Student: A tryptophan sits on one strand of this site, with two more on other strands. The target is a bulb-type lectin domain-containing protein from Trichomeriaceae.

Target sequence: MSDRVSVDERIHPGHAITSPSSEYTLIFQEDSNLVLYRNNDDGQEAIWASNTMHGEDESSENKSLILQGDGNFVLYGAEGETLWASGSGYEGVGSPFVVVQDDGNVCLYDDEVEGRHWETGTAQ

Starting minibinder: MTRVQRLMFRPGARVLYDGEVYRLSSANSAKSKETGEWEERADVYLEGAKPRNAITLLEDEDFVILGE

Predicted starting complex, target first:
């Protein structure tokens, strides 16, 4: 299981990425919520969420999560509306990726542009 | 609804905080390391700065949502 999302990679509900040690999982859930879990022996503990879970009259069909070429990490609704965004767009984007780390943080880095461009701020 | 909850529905929003205009990077929920309780967060950065310079505002901070 991959630990990262690359630029222009489209993530659909049910897809997960997992830190290299498997201690942390970021999952775009079937309820449309984007959730970071800490994995332990007895199950998972949610530690961060986008709060995009849908109501009873909606589904996750045709929703997507994408790391865009402008450096923004965006969760789109079925009609292309923005439901959540990292808000991290920047000029001169090179080769961005979002990675789930063994410290429990989820970070946006760029191989060609130094620095942490966005994070969940969940390092344990 | 709290102000941070309203920001969850407003990607790209701006807030006035400490006399300066900030842009919303993202709004989210996370567990506090100190208390173990869920807290709602607005990650904001100065207008004209970069999102990586974002600071986190909680509901007890003295900020105003602009354009509301």
């Amino acid at each position: 299981m991959s630990d990262r999302v690359s630029v222009d990679e489209r993530i659909h509900p049910g897809h997960a990425i997992t830190s290299p040690s498997s201690e942390y999982t970021l999952i775009f859930q079937e309820d449309s919520n984007l959730v970071l879990y800490r994995n332990n022996d007895d199950g998972q503990e949610a530690i961060w969420a986008s709060n995009t879970m849908h109501g009873e009259d909606e589904s996750s069909e045709n929703k997507s999560l994408i790391l865009q070429g402008d450096g923004n990490f965006v969760l789109y609704g079925a009609e292309g509306e923005t439901l959540w965004a990292s808000g991290s767009g920047y000029e001169g984007v090179g080769s961005p990726f979002v990675v789930v780390q063994d410290d429990g943080n989820v970070c946006l880095y760029d191989d060609e542009v130094e620095g942490r461009h966005w994070e969940t701020g969940t390092a344990q | 609804m709290t102000r941070v909850q309203r920001l969850m529905f407003r990607p790209g929003a701006r807030v006035l905080y400490d006399g300066e205009v900030y842009r919303l990077s993202s709004a989210n929920s996370a567990k506090s390391k100190e208390t173990g309780e869920w807290e709602e967060r607005a990650d904001v950065y100065l207008e004209g700065a970069k999102p990586r310079n974002a600071i986190t505002l909680l509901e007890d901070e003295d900020f105003v949502i602009l354009g509301e």

How does the binder meet that tryptophan?

Tutor: All structures and outcomes here are computed, and nothing has been measured in an experiment. The residue is target Trp48, and binder Asn28, Ala30 and Trp38 gather around it. The binder's second strand pairs its backbone with target Ile47, Ala49 and Gly87. Each variant is compared with the parent sequence, the best design so far.

Student: Binder Met8, in the first helix, rests against target Asn51. What does p.Met8Lys do?

Tutor: Predicted affinity increases, and Lys8 is carried forward. It hydrogen-bonds to the backbone of Asn51, which suggests that a donor suits this polar loop better than methionine does.

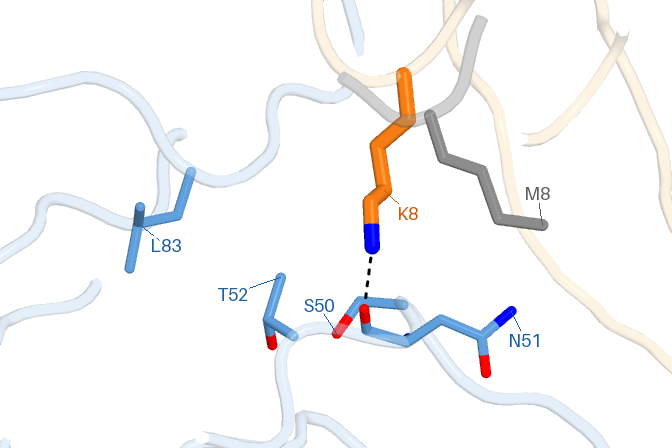
The replacement p.Met8Lys beside target Asn51 and Thr52, with the old side chain gray, the new one orange and target residues blue. Each close-up shows one of several predicted models, with close polar atoms joined by dashes; a bond that most other predictions lack is treated as absent in the text.

Student: On the second strand, binder Ser29 pairs with target Ala49 and hydrogen-bonds to Asn51. What about p.Ser29Gln?

Tutor: It scores above the parent sequence and is kept. Gln29 retains the backbone pairing and lies against Asn51, so covering that residue may matter more than hydrogen-bonding to it.

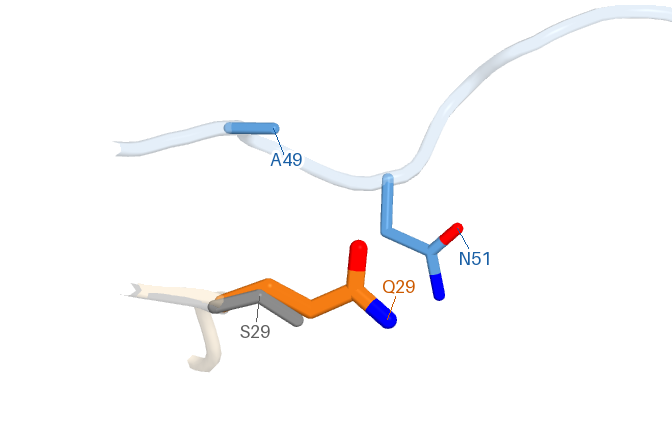
The replacement p.Ser29Gln with target Ala49 and Asn51.

Student: Binder Ala54 is in a loop and has no lasting target contact. How does p.Ala54Phe fare?

Tutor: It comes out behind in the prediction. The ring only grazes target Glu119, while binder Pro51 leaves target Gly87 and Ser88. The added bulk may displace the binder loop.

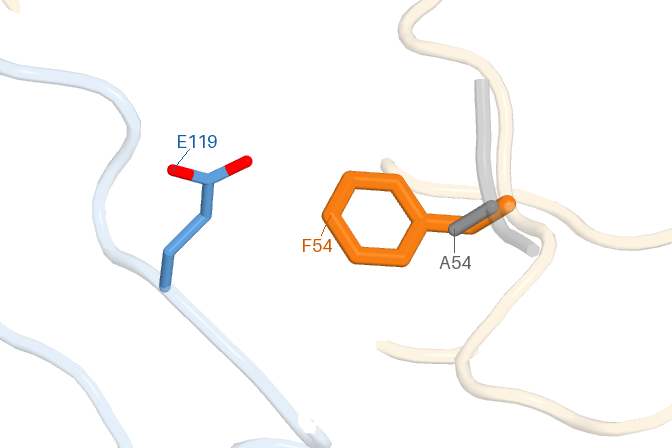
The replacement p.Ala54Phe with target Glu119.

Student: The backbone of binder Ala27 bonds to target Trp84, and binder Gln29 meets Ala49 and Asn51. What happens with p.Ala27Gly/p.Gln29His?

Tutor: Predicted affinity decreases sharply. No reliable bound arrangement emerges, so there are no contacts to interpret. Glycine might loosen the pairing strand, but either replacement could be responsible.

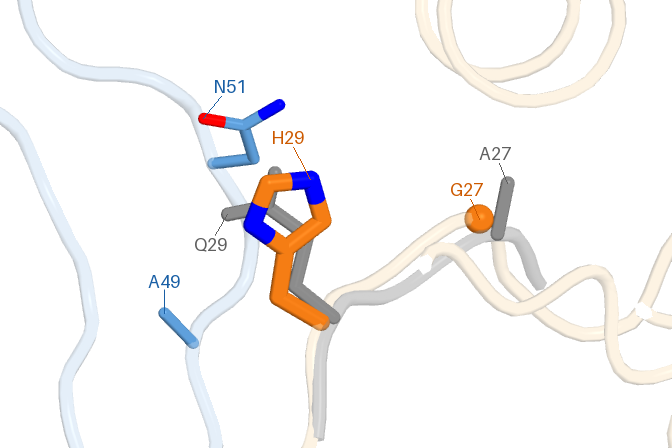
The replacements p.Ala27Gly/p.Gln29His with target Ala49 and Asn51.

Student: Binder Gln5, in the helix, brushes target Asn51, and binder Tyr45, on the third strand, brushes Gly87. And p.Gln5Met/p.Tyr45Val?

Tutor: That variant scores far below the parent sequence. Met5 settles against Asn51 and Val45 makes no lasting contact, while binder Lys8 and Ser25 lose hydrogen bonds to the target backbone. The binder may sit differently, though the two replacements cannot be separated.

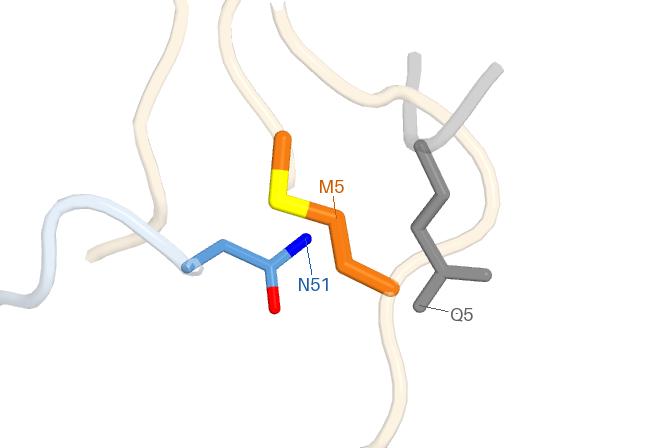
The replacement p.Gln5Met near target Asn51, with the old binder laid onto the new pose.

Student: Binder Lys33 reaches from a loop to hydrogen-bond with the backbone of target Ala123. What does p.Lys33Leu give?

Tutor: It is predicted to be strongly deleterious. Leucine rests against target Gln124, but its side chain cannot donate a hydrogen bond, which probably explains the loss.

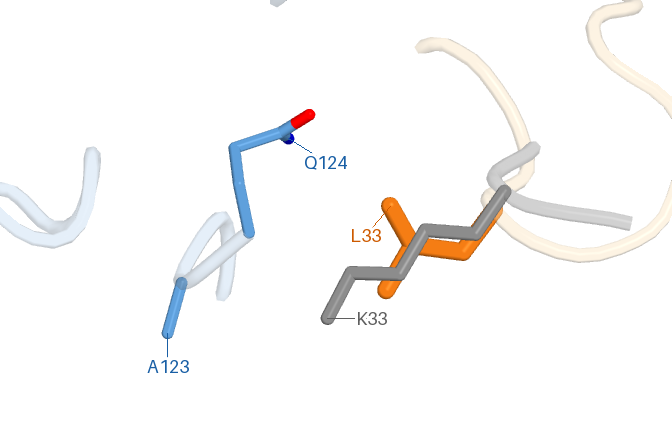
The replacement p.Lys33Leu with target Ala123 and Gln124.

Student: In another loop, binder Arg52 bonds to the backbone of target Glu114 and touches Gly115 and His117. How about p.Arg52Tyr?

Tutor: It comes out far behind in the prediction. Tyrosine lies against target Arg116 and His117 without bonding to Glu114. Aromatic contact seems a poor substitute for arginine's long reach and hydrogen bond.

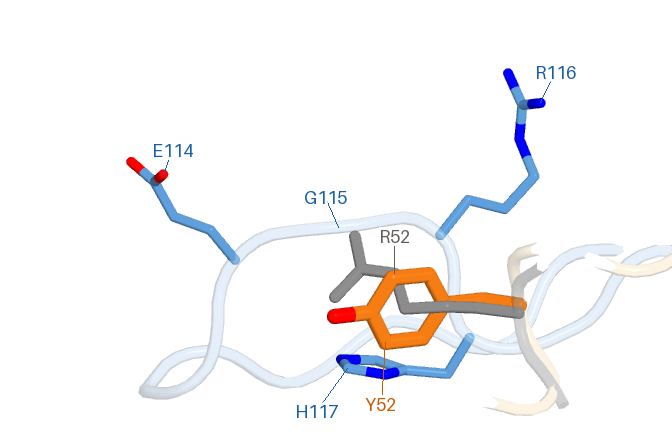
The replacement p.Arg52Tyr with target Glu114, Gly115, Arg116 and His117.

Student: What if binder Lys33, the partner of target Ala123, has its charge reversed by p.Lys33Glu?

Tutor: Predicted affinity decreases. Glutamate only skims target Ala123 and Gln124. Like leucine, it offers no donor to a backbone carbonyl, a likely common cause.

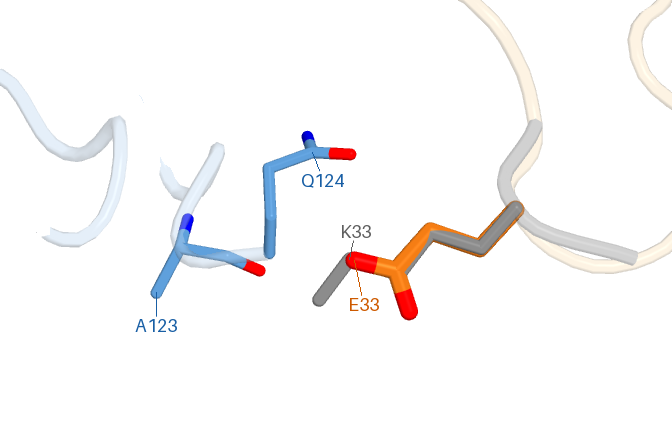
The replacement p.Lys33Glu with target Ala123 and Gln124.

Student: Binder Asn28, on the second strand, currently lies against target Trp48 and hydrogen-bonds to Trp84. What about p.Asn28Asp?

Tutor: It is predicted to be neutral, so Asn28 stays. Aspartate still touches Trp48 and now hydrogen-bonds to it. Both side chains are short and can accept a bond from a tryptophan ring NH, which may explain the tolerance.

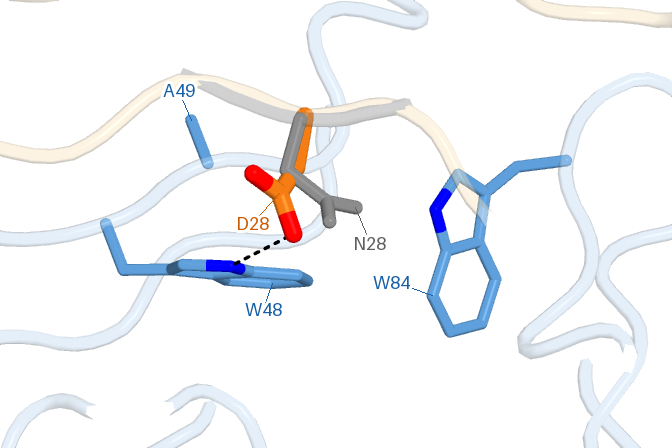
The replacement p.Asn28Asp with target Trp48, Ala49 and Trp84.

Student: Binder Phe9, in a loop, has no regular target partner, while binder Gln29 meets target Ala49 and Asn51. What comes of p.Phe9Pro/p.Gln29Val?

Tutor: Predicted affinity increases greatly, and both replacements join the parent sequence. Pro9 contacts target Leu83, and Val29 keeps the backbone pairing while nestling against Ala49 and Asn51. Binder Lys8 also reaches target Trp84, and binder Pro11 reaches Ala85. Valine favors strands and proline restricts loops, so either or both could help.

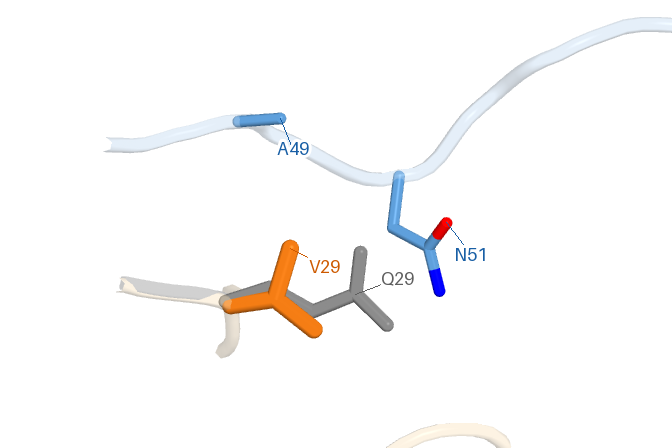
The replacement p.Gln29Val with target Ala49 and Asn51.

Student: Binder Asn28 now both touches and hydrogen-bonds to target Trp48, while binder Val44, on the third strand, has no stable target contact. What does p.Asn28Glu/p.Val44Ile do?

Tutor: It scores far below the parent sequence. Glu28 stays against Trp48 but bonds to target Trp84, and Ile44 finds no partner. Binder Lys8 loses Trp84 and binder Pro9 loses Leu83, suggesting a shifted fit that this pair cannot assign to one replacement.

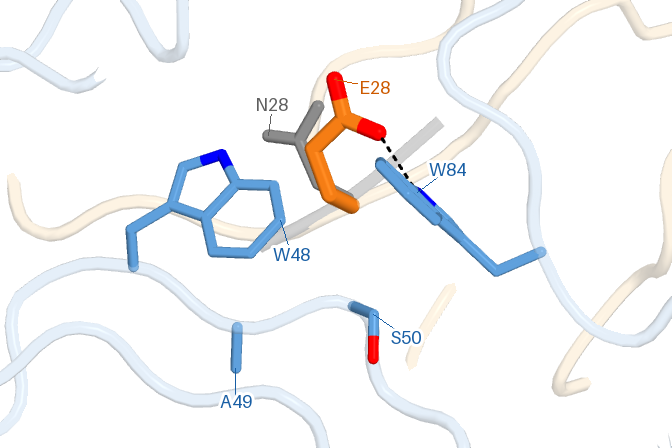
The replacement p.Asn28Glu with target Trp48, Ala49, Ser50 and Trp84.

Student: And p.Asn28Glu alone, starting from the same contacts with target Trp48?

Tutor: It too is predicted to be strongly deleterious, so glutamate suffices. The hydrogen bond again moves to Trp84, and the same neighboring contacts disappear. Since aspartate is tolerated in the earlier parent sequence, extra length is a likelier cause than charge.

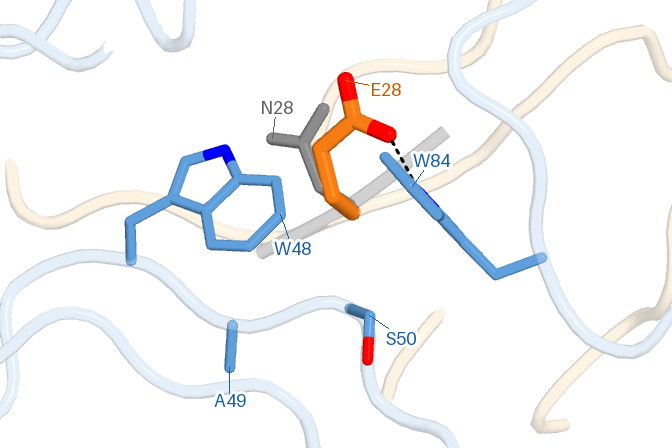
The single replacement p.Asn28Glu with target Trp48 and Trp84.

Student: Binder Lys33 still bonds to target Ala123. How does p.Lys33Leu fare in this parent sequence?

Tutor: Predicted affinity again decreases steeply. Leucine only brushes target Ala123 and Gln124, and binder Lys8 and Pro9 lose contacts too. A loss in both backgrounds supports a role for lysine's hydrogen bond.

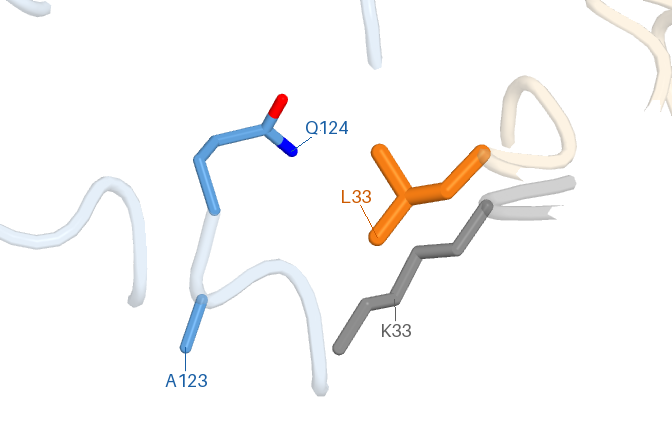
The replacement p.Lys33Leu beside target Ala123 and Gln124.

Student: Binder Ser26, on the second strand, touches target Ser86 and hydrogen-bonds to Trp118. What about p.Ser26Glu?

Tutor: It comes out far behind in the prediction. Glutamate bonds to both target Trp84 and Trp118 and still touches Ser86, so the contacts do not explain the result. Partly burying a charge might cost more than those bonds return.

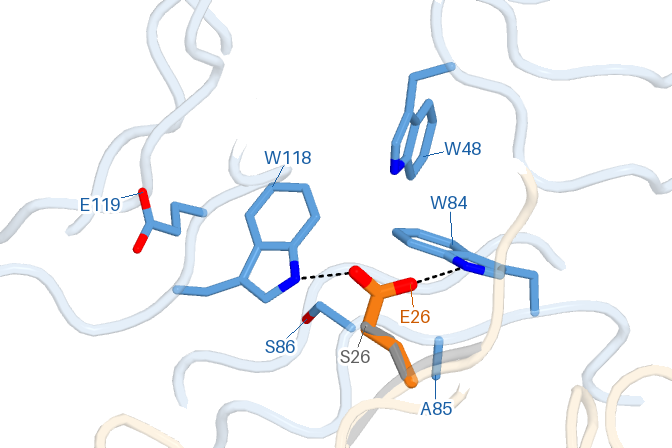
The replacement p.Ser26Glu with target Trp48, Trp84, Ser86 and Trp118.

Student: Binder Gly12, on the first strand, has no lasting target contact, and binder Asn28 bonds to target Trp48. What happens with p.Gly12Asn/p.Asn28Glu?

Tutor: The variant scores far below the parent sequence. Asn12 gains no partner, while Glu28 touches target Trp48 and Ser50 and bonds to Trp84. Glutamate alone could account for the drop, leaving the effect of Asn12 unclear.

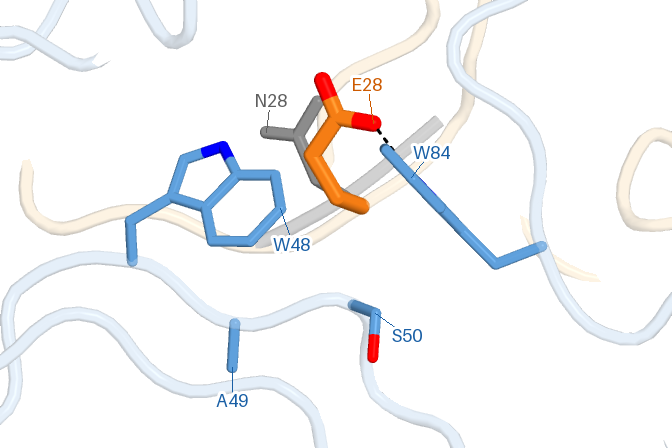
The replacement p.Asn28Glu beside target Trp48, Ser50 and Trp84.

Student: What of p.Asn28Glu/p.Arg52Gly, changing that same asparagine and the arginine that meets target Glu114 and His117?

Tutor: Predicted affinity decreases greatly. Glu28 again bonds to target Trp84, Gly52 keeps neither of arginine's contacts, and binder Lys33 loses its bond to target Ala123. Both replacements may hurt, but glycine's share is not isolated.

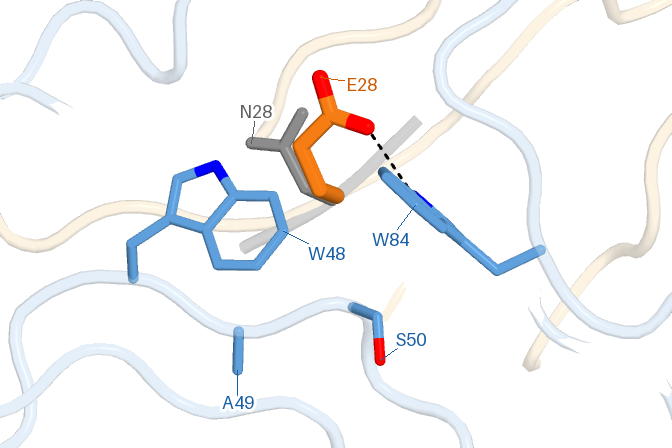
The replacement p.Asn28Glu near target Trp48, Ala49 and Trp84.

Student: Binder Gln5 grazes target Asn51, and binder Ala54 has no regular partner. How does p.Gln5Glu/p.Ala54Phe do?

Tutor: It scores about level with the parent sequence and is not kept. Glu5 hydrogen-bonds to Asn51, Phe54 makes no lasting contact, and binder Pro51 again leaves target Gly87 and Ser88. A gain may offset a loss, though no variant isolates Glu5.

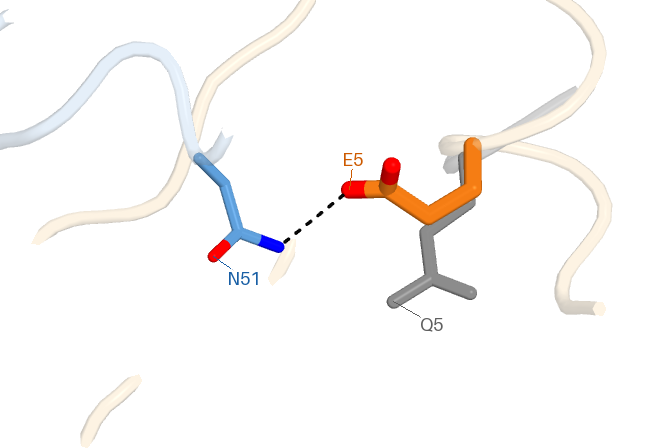
The replacement p.Gln5Glu with target Asn51.

Student: Binder Gly67 lies in a loop near the chain's end, with no stable target contact. And p.Gly67Asp?

Tutor: It is predicted to be neutral, and Gly67 stays. Aspartate does not engage the target either, which probably explains why little changes.

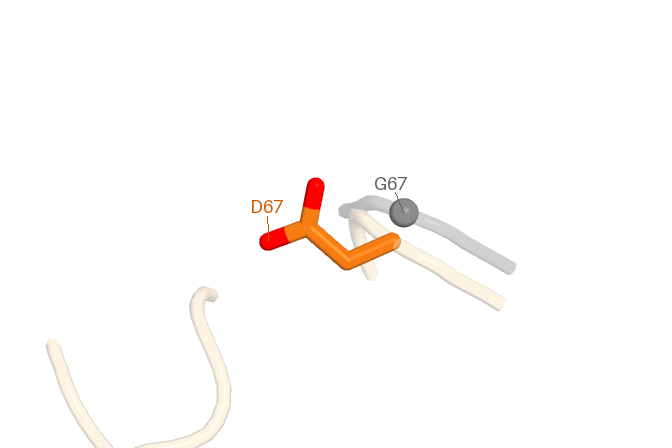
The replacement p.Gly67Asp, with no target residue near enough to draw.

Student: Which design is best overall?

Tutor: The one carrying p.Met8Lys/p.Phe9Pro/p.Ser29Val relative to the start. It scores far above the starting design, and its interface is predicted with confidence.

Final sequence: MTRVQRLKPRPGARVLYDGEVYRLSSANVAKSKETGEWEERADVYLEGAKPRNAITLLEDEDFVILGE

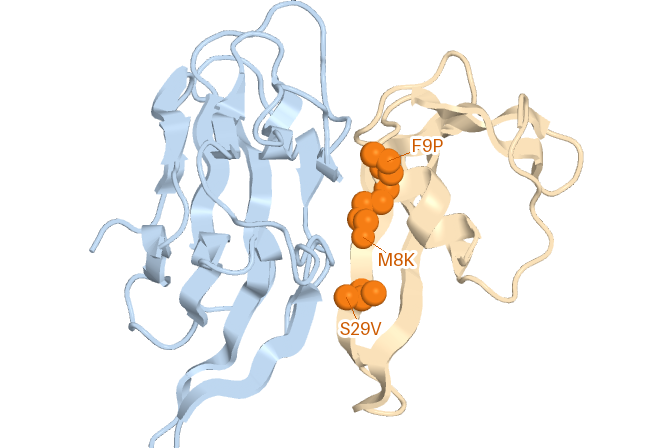
The whole final complex, with the target pale blue, the binder pale orange and the side chains that differ from the start as orange spheres.

Student: What does this target want from a binder?

Tutor: The predictions favor a strand whose backbone, at binder positions 25, 29 and 31, pairs with target Gly87, Ala49 and Ile47. Binder Ala30 and Trp38 cover target Trp48, and binder Lys31 forms a salt bridge with target Glu45, although no variant probes these three side chains.

Near the target's tryptophans, they favor short polar residues: serine at binder position 26, and asparagine or aspartate at 28. Toward the edges, they favor long donors that reach the target backbone, with binder Lys8 meeting Asn51, Lys33 meeting Ala123 and Arg52 meeting Glu114. Binder Pro9 and Val29 are favored as a pair, placing compact nonpolar side chains against target Leu83, Ala49 and Asn51.

The predictions argue against glutamate at binder position 26 or 28, against giving up the donors at 33 and 52, and against phenylalanine alone at 54. They also disfavor the pairs Gly27 with His29 and Met5 with Val45. A new contact is best weighed against the existing ones it may disturb.